Biochemist: The target is a homing endonuclease LAGLIDADG domain-containing protein from Bacillaceae: MDIQQASRLLNVAGKQTSYQNNCIKEKVDLYENYYQLEKDRDKWKYGLFMVERQNNPYFKVQKEFDKETEGAKYFFLDRLSSFYFSTKIKPFMNSHSELDIGGSNFDENKLYKAMSILSIPSSLLVTSKSKIKNRAIMITNEDATNSIVSLVDNSGNIIKSTIPISKQRALLIAFKKVYMLYLFENEVTKLMQSENIQGDFSDNDINIFLS

The starting minibinder is: SEEAVNKLVEELEKVKDAAEFEKVMAGLDPFDEDEVMQVKSKLVAKHPELEKLFDKTLELEKF

Backbone model:
Amino acid sequence: MDIQQASRLLNVAGKQTSYQNNCIKEKVDLYENYYQLEKDRDKWKYGLFMVERQNNPYFKVQKEFDKETEGAKYFFLDRLSSFYFSTKIKPFMNSHSELDIGGSNFDENKLYKAMSILSIPSSLLVTSKSKIKNRAIMITNEDATNSIVSLVDNSGNIIKSTIPISKQRALLIAFKKVYMLYLFENEVTKLMQSENIQGDFSDNDINIFLS
Amino acid sequence: SEEAVNKLVEELEKVKDAAEFEKVMAGLDPFDEDEVMQVKSKLVAKHPELEKLFDKTLELEKF
Repeated sequence: MDIQQASRLLNVAGKQTSYQNNCIKEKVDLYENYYQLEKDRDKWKYGLFMVERQNNPYFKVQKEFDKETEGAKYFFLDRLSSFYFSTKIKPFMNSHSELDIGGSNFDENKLYKAMSILSIPSSLLVTSKSKIKNRAIMITNEDATNSIVSLVDNSGNIIKSTIPISKQRALLIAFKKVYMLYLFENEVTKLMQSENIQGDFSDNDINIFLS
Repeated sequence: SEEAVNKLVEELEKVKDAAEFEKVMAGLDPFDEDEVMQVKSKLVAKHPELEKLFDKTLELEKF
């Protein structure tokens, strides 16, 4: 994937971007900060271009890549994930206040109800290794008060985990990660096919989209 | 909303320790990039010393 392909995919998905020689950036209103990937000498630099009222604009670099293909894939996954959060996940949470997602009354039953409303297969959320059938989000108890949220692969290996967090917080994090995983497997795949772009996404690439 | 951002910044300014900071930060969605940037920008403008704690708290929950 190059920056032209990344821009094309994002624009087709509804996230407006522009590209030119050695730069891809978000299209934003005047005086707004925006993300960009830009080649600077031997590195591709990803980060937030800061537009400040009192100072000259500056580029706050967050990540560097040796190759355009690595940087373009990162830009695509990270920016599309942010776009799906704002256009899909947050609106769902706001329109379903009865589920109390992230609130004190949010529980495992309401998490499964949210998944049912969204038509997310219940198998994408598991509570033990013995229930893993495919790539999924797993919630496990660390102790009586804390849980860990993990991404697990098709073979049941843990790819990445949170630290121990409160059970209430774990339910919120698990909801968002399971919804993002669903969007990755369904919407990203359709997007790539519709634009005739081949994408071989690793577990690390999936984790970028989930984070 | 700007009102929600300002309320959260005010609550974060009042906390006395890292445990209470983490409790208040639970009101912030680490996936809501616009809200995170607005809260961080306003908090750090007044209290630059809190930037590391803010970033660490968010990163520990994301993967």

Structural biologist: All structures and binding effects here are computed rather than measured.

Biochemist: Binder Glu33, in helix 3, touches target Tyr35, forms a salt bridge with Arg79 and hydrogen-bonds to Ser82. How does Glu33Met affect affinity?

Structural biologist: Predicted affinity decreases, and the binder's placement becomes uncertain. Methionine probably cannot replace the carboxylate's polar interactions.

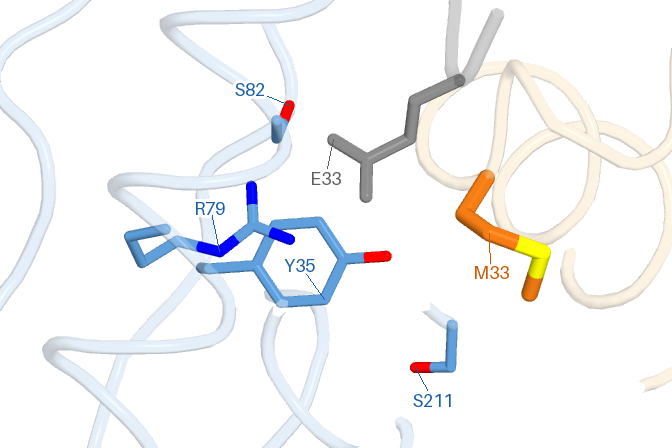
Glu33Met, with the old side chain gray, the new one orange, and target Tyr35, Arg79, Ser82 and Ser211 blue. Throughout, dashed lines are the polar contacts of just the one model drawn; the discussion ignores those that don't recur across predictions.

Biochemist: Binder Leu60, in helix 4, rests against target Ile163. How would a design differing only by Leu60Tyr compare?

Structural biologist: Predicted affinity is comparable, so leucine stays. Tyrosine keeps the contact and adds a backbone-to-backbone hydrogen bond with Ile163, perhaps offset by binder Glu51 losing its salt bridge to target Lys60.

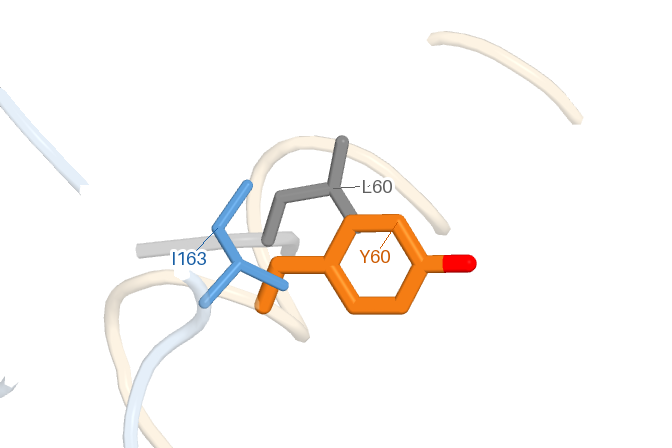
Leu60Tyr beside target Ile163.

Biochemist: Binder Ala26, in helix 2, hydrogen-bonds through its backbone to target Arg169. Is Ala26Glu beneficial?

Structural biologist: Yes, it is predicted to help, and it carries forward. Glutamate keeps that bond, lies against Arg169 and hydrogen-bonds to target Ser166, though binder Met37 leaves target Leu48. An acid plausibly suits the arginine's positive charge.

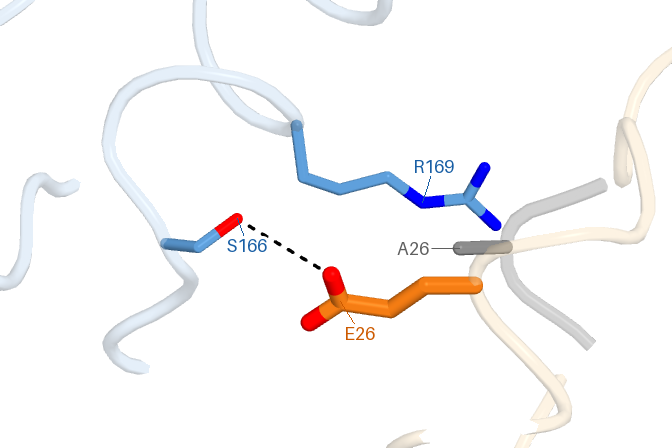
Ala26Glu with target Ser166 and Arg169.

Biochemist: The binder's terminal Phe63 nestles among target residues including Val149, Leu151, Ser161 and Lys177. Is Phe63Lys worth pursuing?

Structural biologist: No, modelled binding is far worse, with no reliable placement. A charged side chain probably suits this partly hydrophobic pocket poorly.

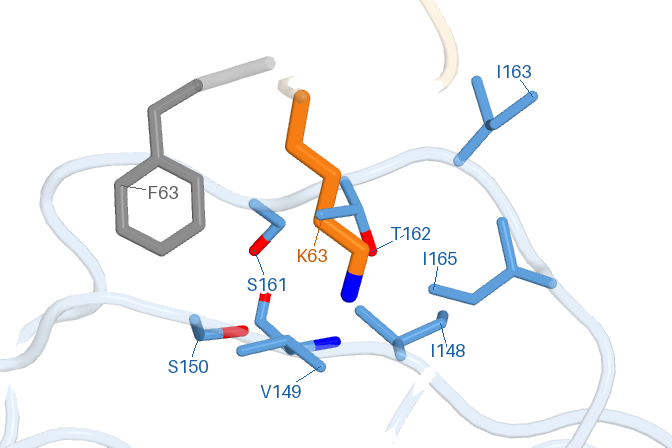
Phe63Lys overlaid on the earlier pose, near target Val149, Ser161 and Thr162.

Biochemist: Would Glu33Val, replacing the binder's partner for target Arg79 and Ser82, make a stronger or weaker candidate?

Structural biologist: Far weaker, by prediction, and its contacts are unresolved. Like methionine, valine lacks the charge and hydrogen-bonding oxygens this site seems to need.

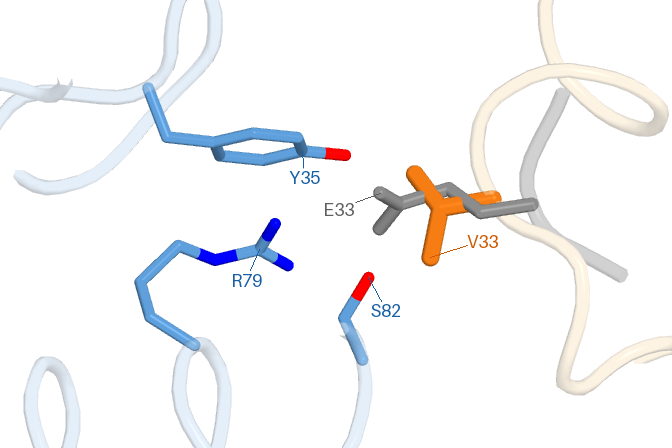
Glu33Val with target Tyr35, Arg79 and Ser82.

Biochemist: Binder Glu3, in helix 1, has no steady target contact; Pro30, in helix 2, touches target Arg169; and Leu60 meets target Ile163. What do Glu3Ala, Pro30Phe and Leu60Lys do together?

Structural biologist: Predicted affinity increases, making this the best design so far. Phe30 lies against target Met93, Gly102 and Leu172, binder Lys60 grazes Ile163, and Ala3 still lacks a steady partner. Binder Glu26 and Asp29 gain salt bridges to Arg169, which loses its hydrogen bonds to the binder's backbone. Asp29 also meets Leu172 and gives up its salt bridge to target Lys176. The ring covering a hydrophobic patch may help, but no mutation can be credited alone.

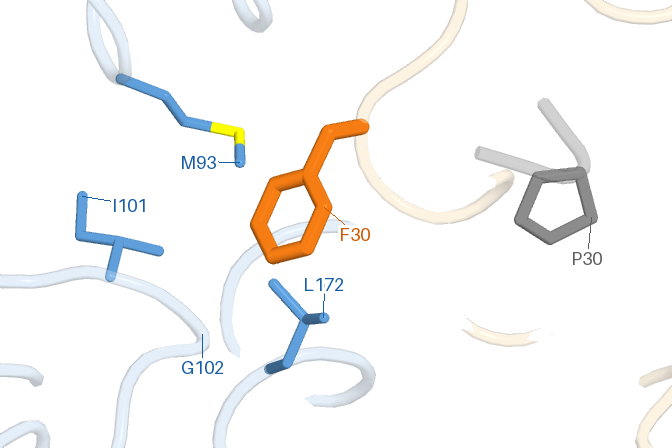
Pro30Phe, with the old binder overlaid on the new pose, near target Met93, Gly102 and Leu172.

Biochemist: Binder Phe63's pocket now also includes target Ile137 and Leu210. How would Phe63Lys compare in this background?

Structural biologist: Expected affinity is far lower, without a dependable pose. The gains elsewhere apparently cannot compensate for losing the ring.

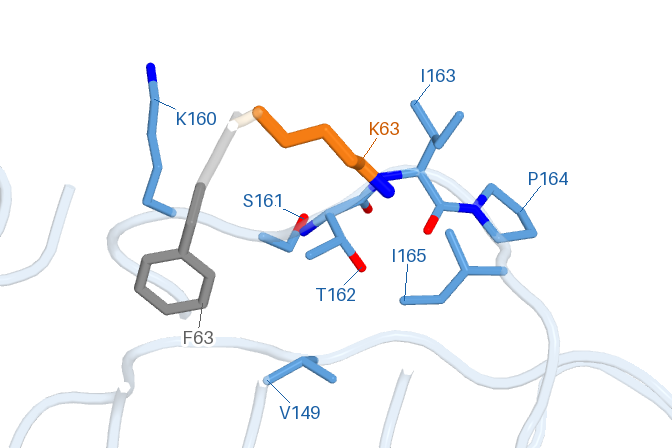
Phe63Lys overlaid on the earlier pose, near target Val149, Lys160 and Ile163.

Biochemist: Can Phe63Asn, in that same pocket, be regarded as beneficial?

Structural biologist: No, it is predicted to be highly detrimental, and no clear arrangement emerges. Small, polar asparagine probably leaves the pocket underfilled.

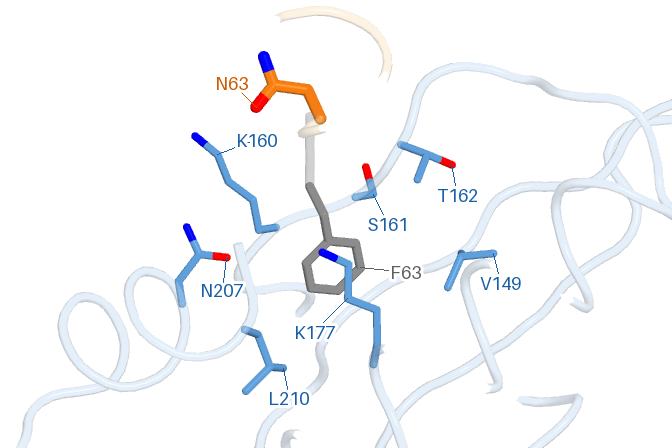
Phe63Asn overlaid on the earlier pose, near target Val149, Lys177 and Leu210.

Biochemist: Binder Asp32, in a loop, touches target Phe85 and forms a salt bridge with Lys90. Is Asp32Leu worth pursuing?

Structural biologist: No, computed binding is far worse, and the geometry is uncertain. Extra hydrophobic surface seems a poor exchange for the charge pair.

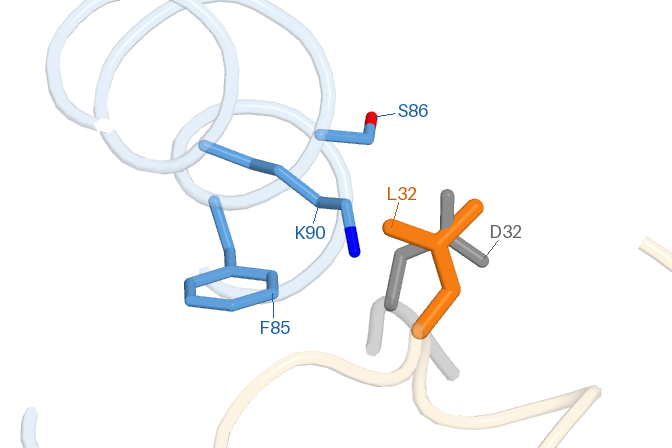
Asp32Leu with target Phe85, Ser86 and Lys90.

Biochemist: Binder Asp32 pairs with target Lys90. In helix 4, binder Glu51 pairs with target Lys60, and binder Glu61 with target Arg169 while touching Ile165. Would Asp32Ile, Glu51Met and Glu61Asp make a stronger or weaker candidate?

Structural biologist: Far weaker in the predictions, with no trustworthy pose. Removing or shortening these acids may disrupt their salt bridges, though the effects cannot be separated.

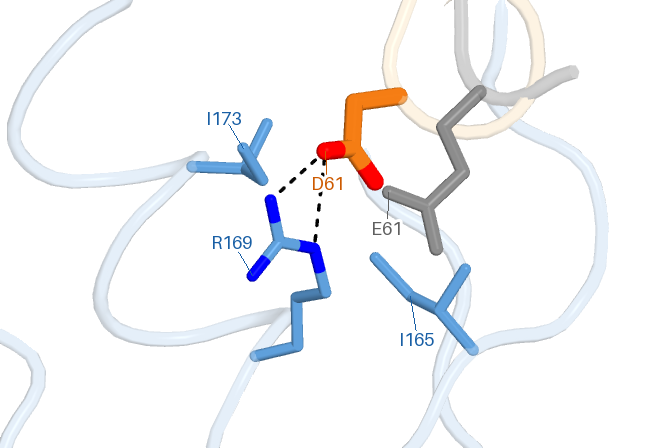
Glu61Asp with target Ile165, Arg169 and Ile173.

Biochemist: What is the effect of Phe63Tyr, on the binder ring beside target Val149 and Leu151?

Structural biologist: Predicted affinity drops sharply, leaving the placement in doubt. Aromaticity seems insufficient, and the pocket may not accommodate the added hydroxyl.

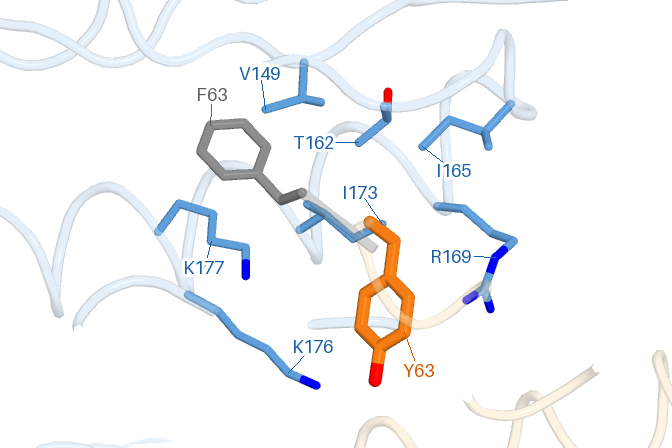
Phe63Tyr overlaid on the earlier pose, near target Val149, Ile173 and Lys177.

Biochemist: Binder Lys40, in helix 3, sits near the like charge of target Lys60. How would Lys40Ile compare with the best design so far?

Structural biologist: Modelled affinity is far lower, with no settled pose. Removing a repulsion would ordinarily help, so the contacts don't explain this.

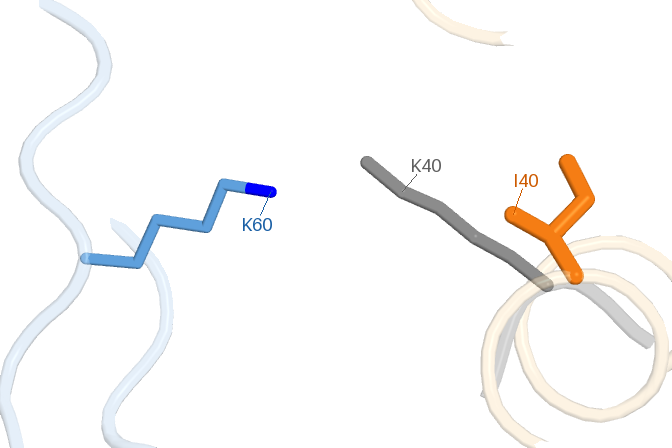
Lys40Ile overlaid on the earlier pose, near target Lys60.

Biochemist: Binder Phe30 covers the target's Leu172 patch, while binder Glu35, in helix 3, and Glu61 pair with target Lys90 and Arg169, respectively. Are Phe30Asp, Glu35Asp and Glu61Lys beneficial together?

Structural biologist: No, they are predicted to be very harmful, and the interface is unresolved. Charging a hydrophobic contact, shortening an acid and facing arginine with lysine could each contribute.

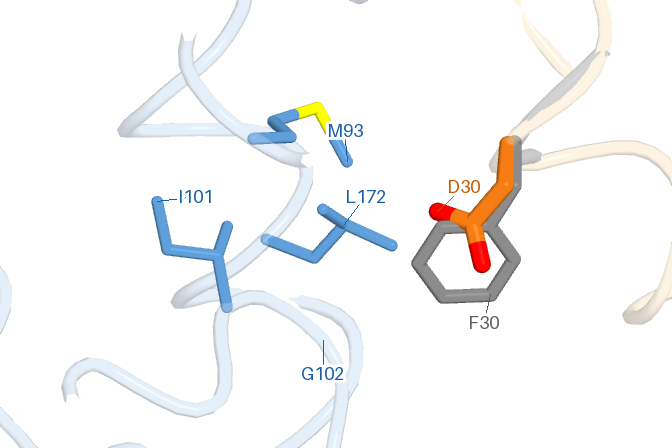
Phe30Asp overlaid on the earlier pose, near target Met93, Gly102 and Leu172.

Biochemist: Is Lys40Glu, reversing the binder's charge beside target Lys60, worth pursuing?

Structural biologist: No, it is expected to bind far worse and cannot be placed reliably. As with isoleucine, the contacts offer no explanation.

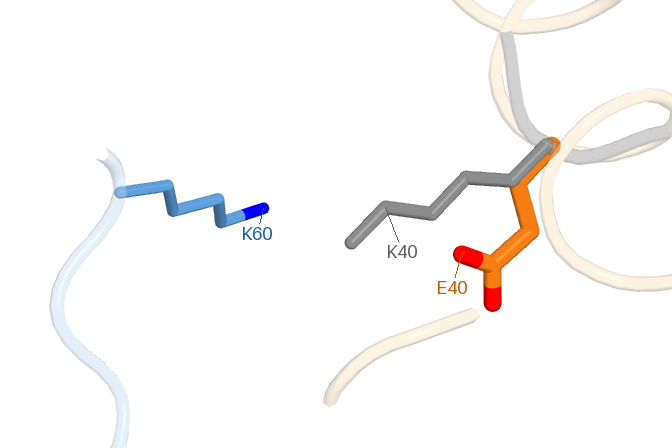
Lys40Glu overlaid on the earlier pose, near target Lys60.

Biochemist: Binder Asp32 and Glu35 pair with target Lys90, and binder Lys60 brushes target Ile163. Would Asp32Asn, Glu35Gly and Lys60His make a stronger or weaker design?

Structural biologist: Far weaker, as computed, with uncertain contacts. Losing the acids around Lys90 is a plausible cause, though glycine might also loosen the helix and histidine's share is unknown.

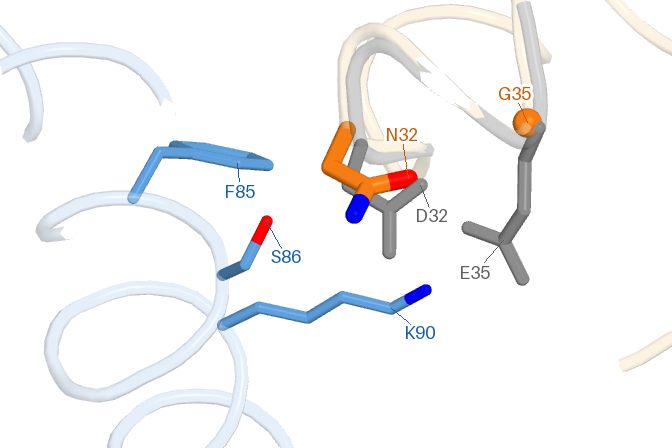
Asp32Asn and Glu35Gly overlaid on the earlier pose, near target Phe85, Ser86 and Lys90.

Biochemist: How does Phe63Leu, in the pocket by target Val149 and Leu210, affect affinity?

Structural biologist: Predicted affinity falls steeply, with no convincing pose. Taken with lysine, asparagine and tyrosine, this suggests that the pocket needs phenylalanine's shape as well as its hydrophobicity.

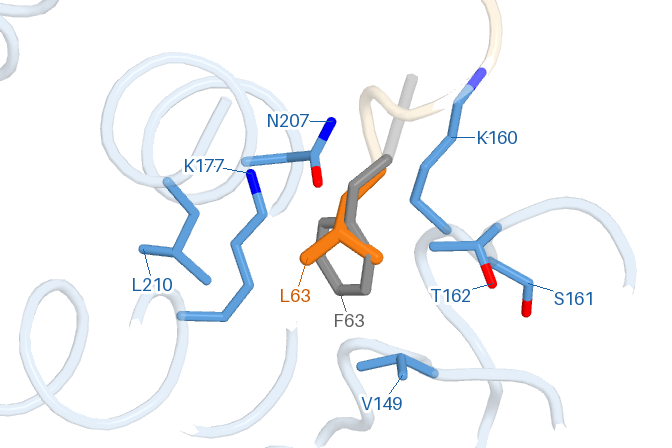
Phe63Leu with target Val149, Lys177 and Leu210.

Biochemist: In the best design so far, binder Met37, in helix 3, touches target Leu48. How would Met37Arg compare?

Structural biologist: Predicted affinity is far higher, so arginine carries forward. It keeps the Leu48 contact and hydrogen-bonds to target Tyr35, although binder Glu61 leaves target Ile165. Its long stem probably preserves the packing while its tip adds a polar anchor.

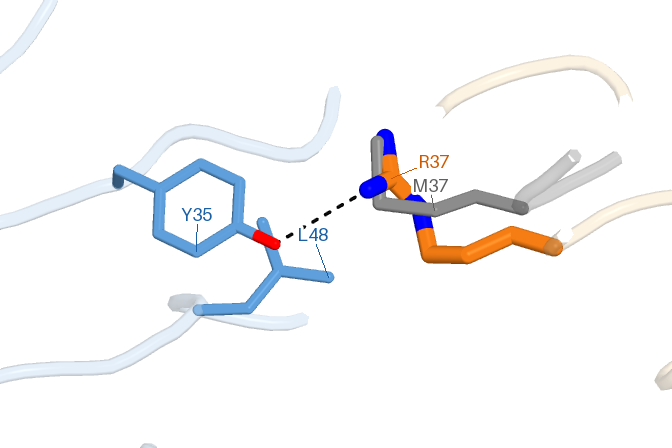
Met37Arg with target Tyr35 and Leu48.

Biochemist: Binder Glu33 engages target Tyr35, Arg79 and Ser82; binder Arg37 meets Tyr35 and Leu48; and binder Glu61 pairs with target Arg169. Are Glu33Lys, Arg37Phe and Glu61Leu beneficial together?

Structural biologist: No, predicted binding is far worse. Lys33 pairs with target Asp78 and hydrogen-bonds to Ser81 and the Ser211 backbone. Phe37 touches target Leu48, Lys60 and Gln62, while Leu61 skims target Arg169 and Ile173. Binder Asp34 takes over Tyr35 and Arg79, but binder Glu26 and Asp32 lose their salt bridges. The new contacts apparently cannot replace the old network, though no single mutation can be blamed.

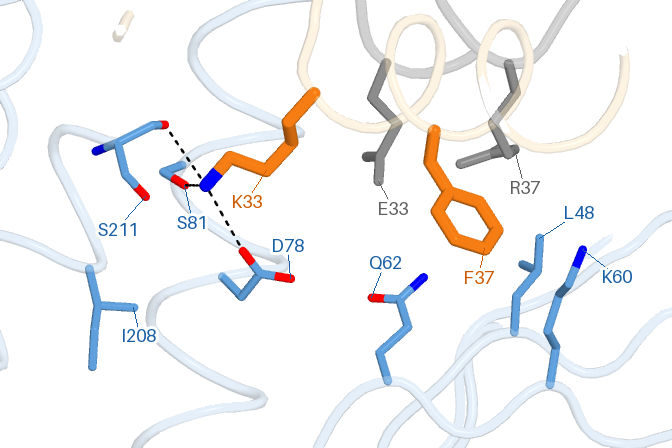
Glu33Lys and Arg37Phe with target Leu48, Lys60, Gln62, Asp78, Ser81 and Ser211.

Biochemist: Which design is best overall?

Structural biologist: The one carrying Glu3Ala, Ala26Glu, Pro30Phe, Met37Arg and Leu60Lys, which has a confidently modelled interface and far better predicted binding than the start: SEAAVNKLVEELEKVKDAAEFEKVMEGLDFFDEDEVRQVKSKLVAKHPELEKLFDKTLEKEKF

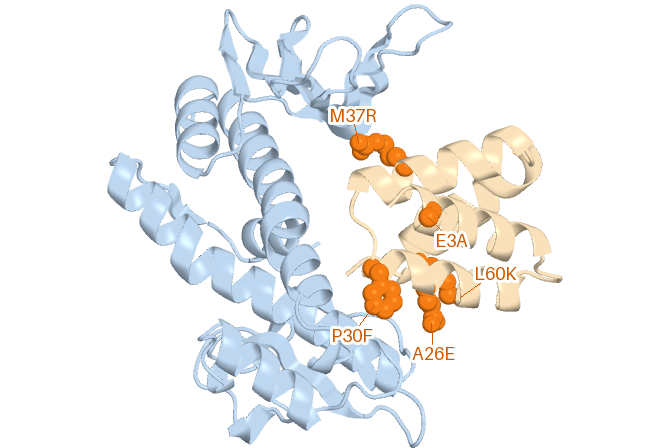
The final complex, with the target pale blue, the binder pale orange and the changed side chains as orange spheres.

Biochemist: What does this target want from a binder?

Structural biologist: The predictions favor phenylalanine at binder position 63, in the pocket by target Val149 and Leu151, and arginine at 37, spanning target Leu48 and Tyr35. They favor acids facing the target's basic residues: binder Glu33 toward Arg79, Asp32 and Glu35 toward Lys90, and Glu26, Asp29 and Glu61 toward Arg169. Among those acids, single mutations support positions 26, 32 and 33. Binder Phe30 seems to suit the patch at target Leu172, though its effect is not isolated, and position 60 looks tolerant.

They disfavor replacing binder Phe63, even with tyrosine or leucine, and making positions 32 or 33 hydrophobic. They also favor keeping binder Lys40, despite the like charge nearby.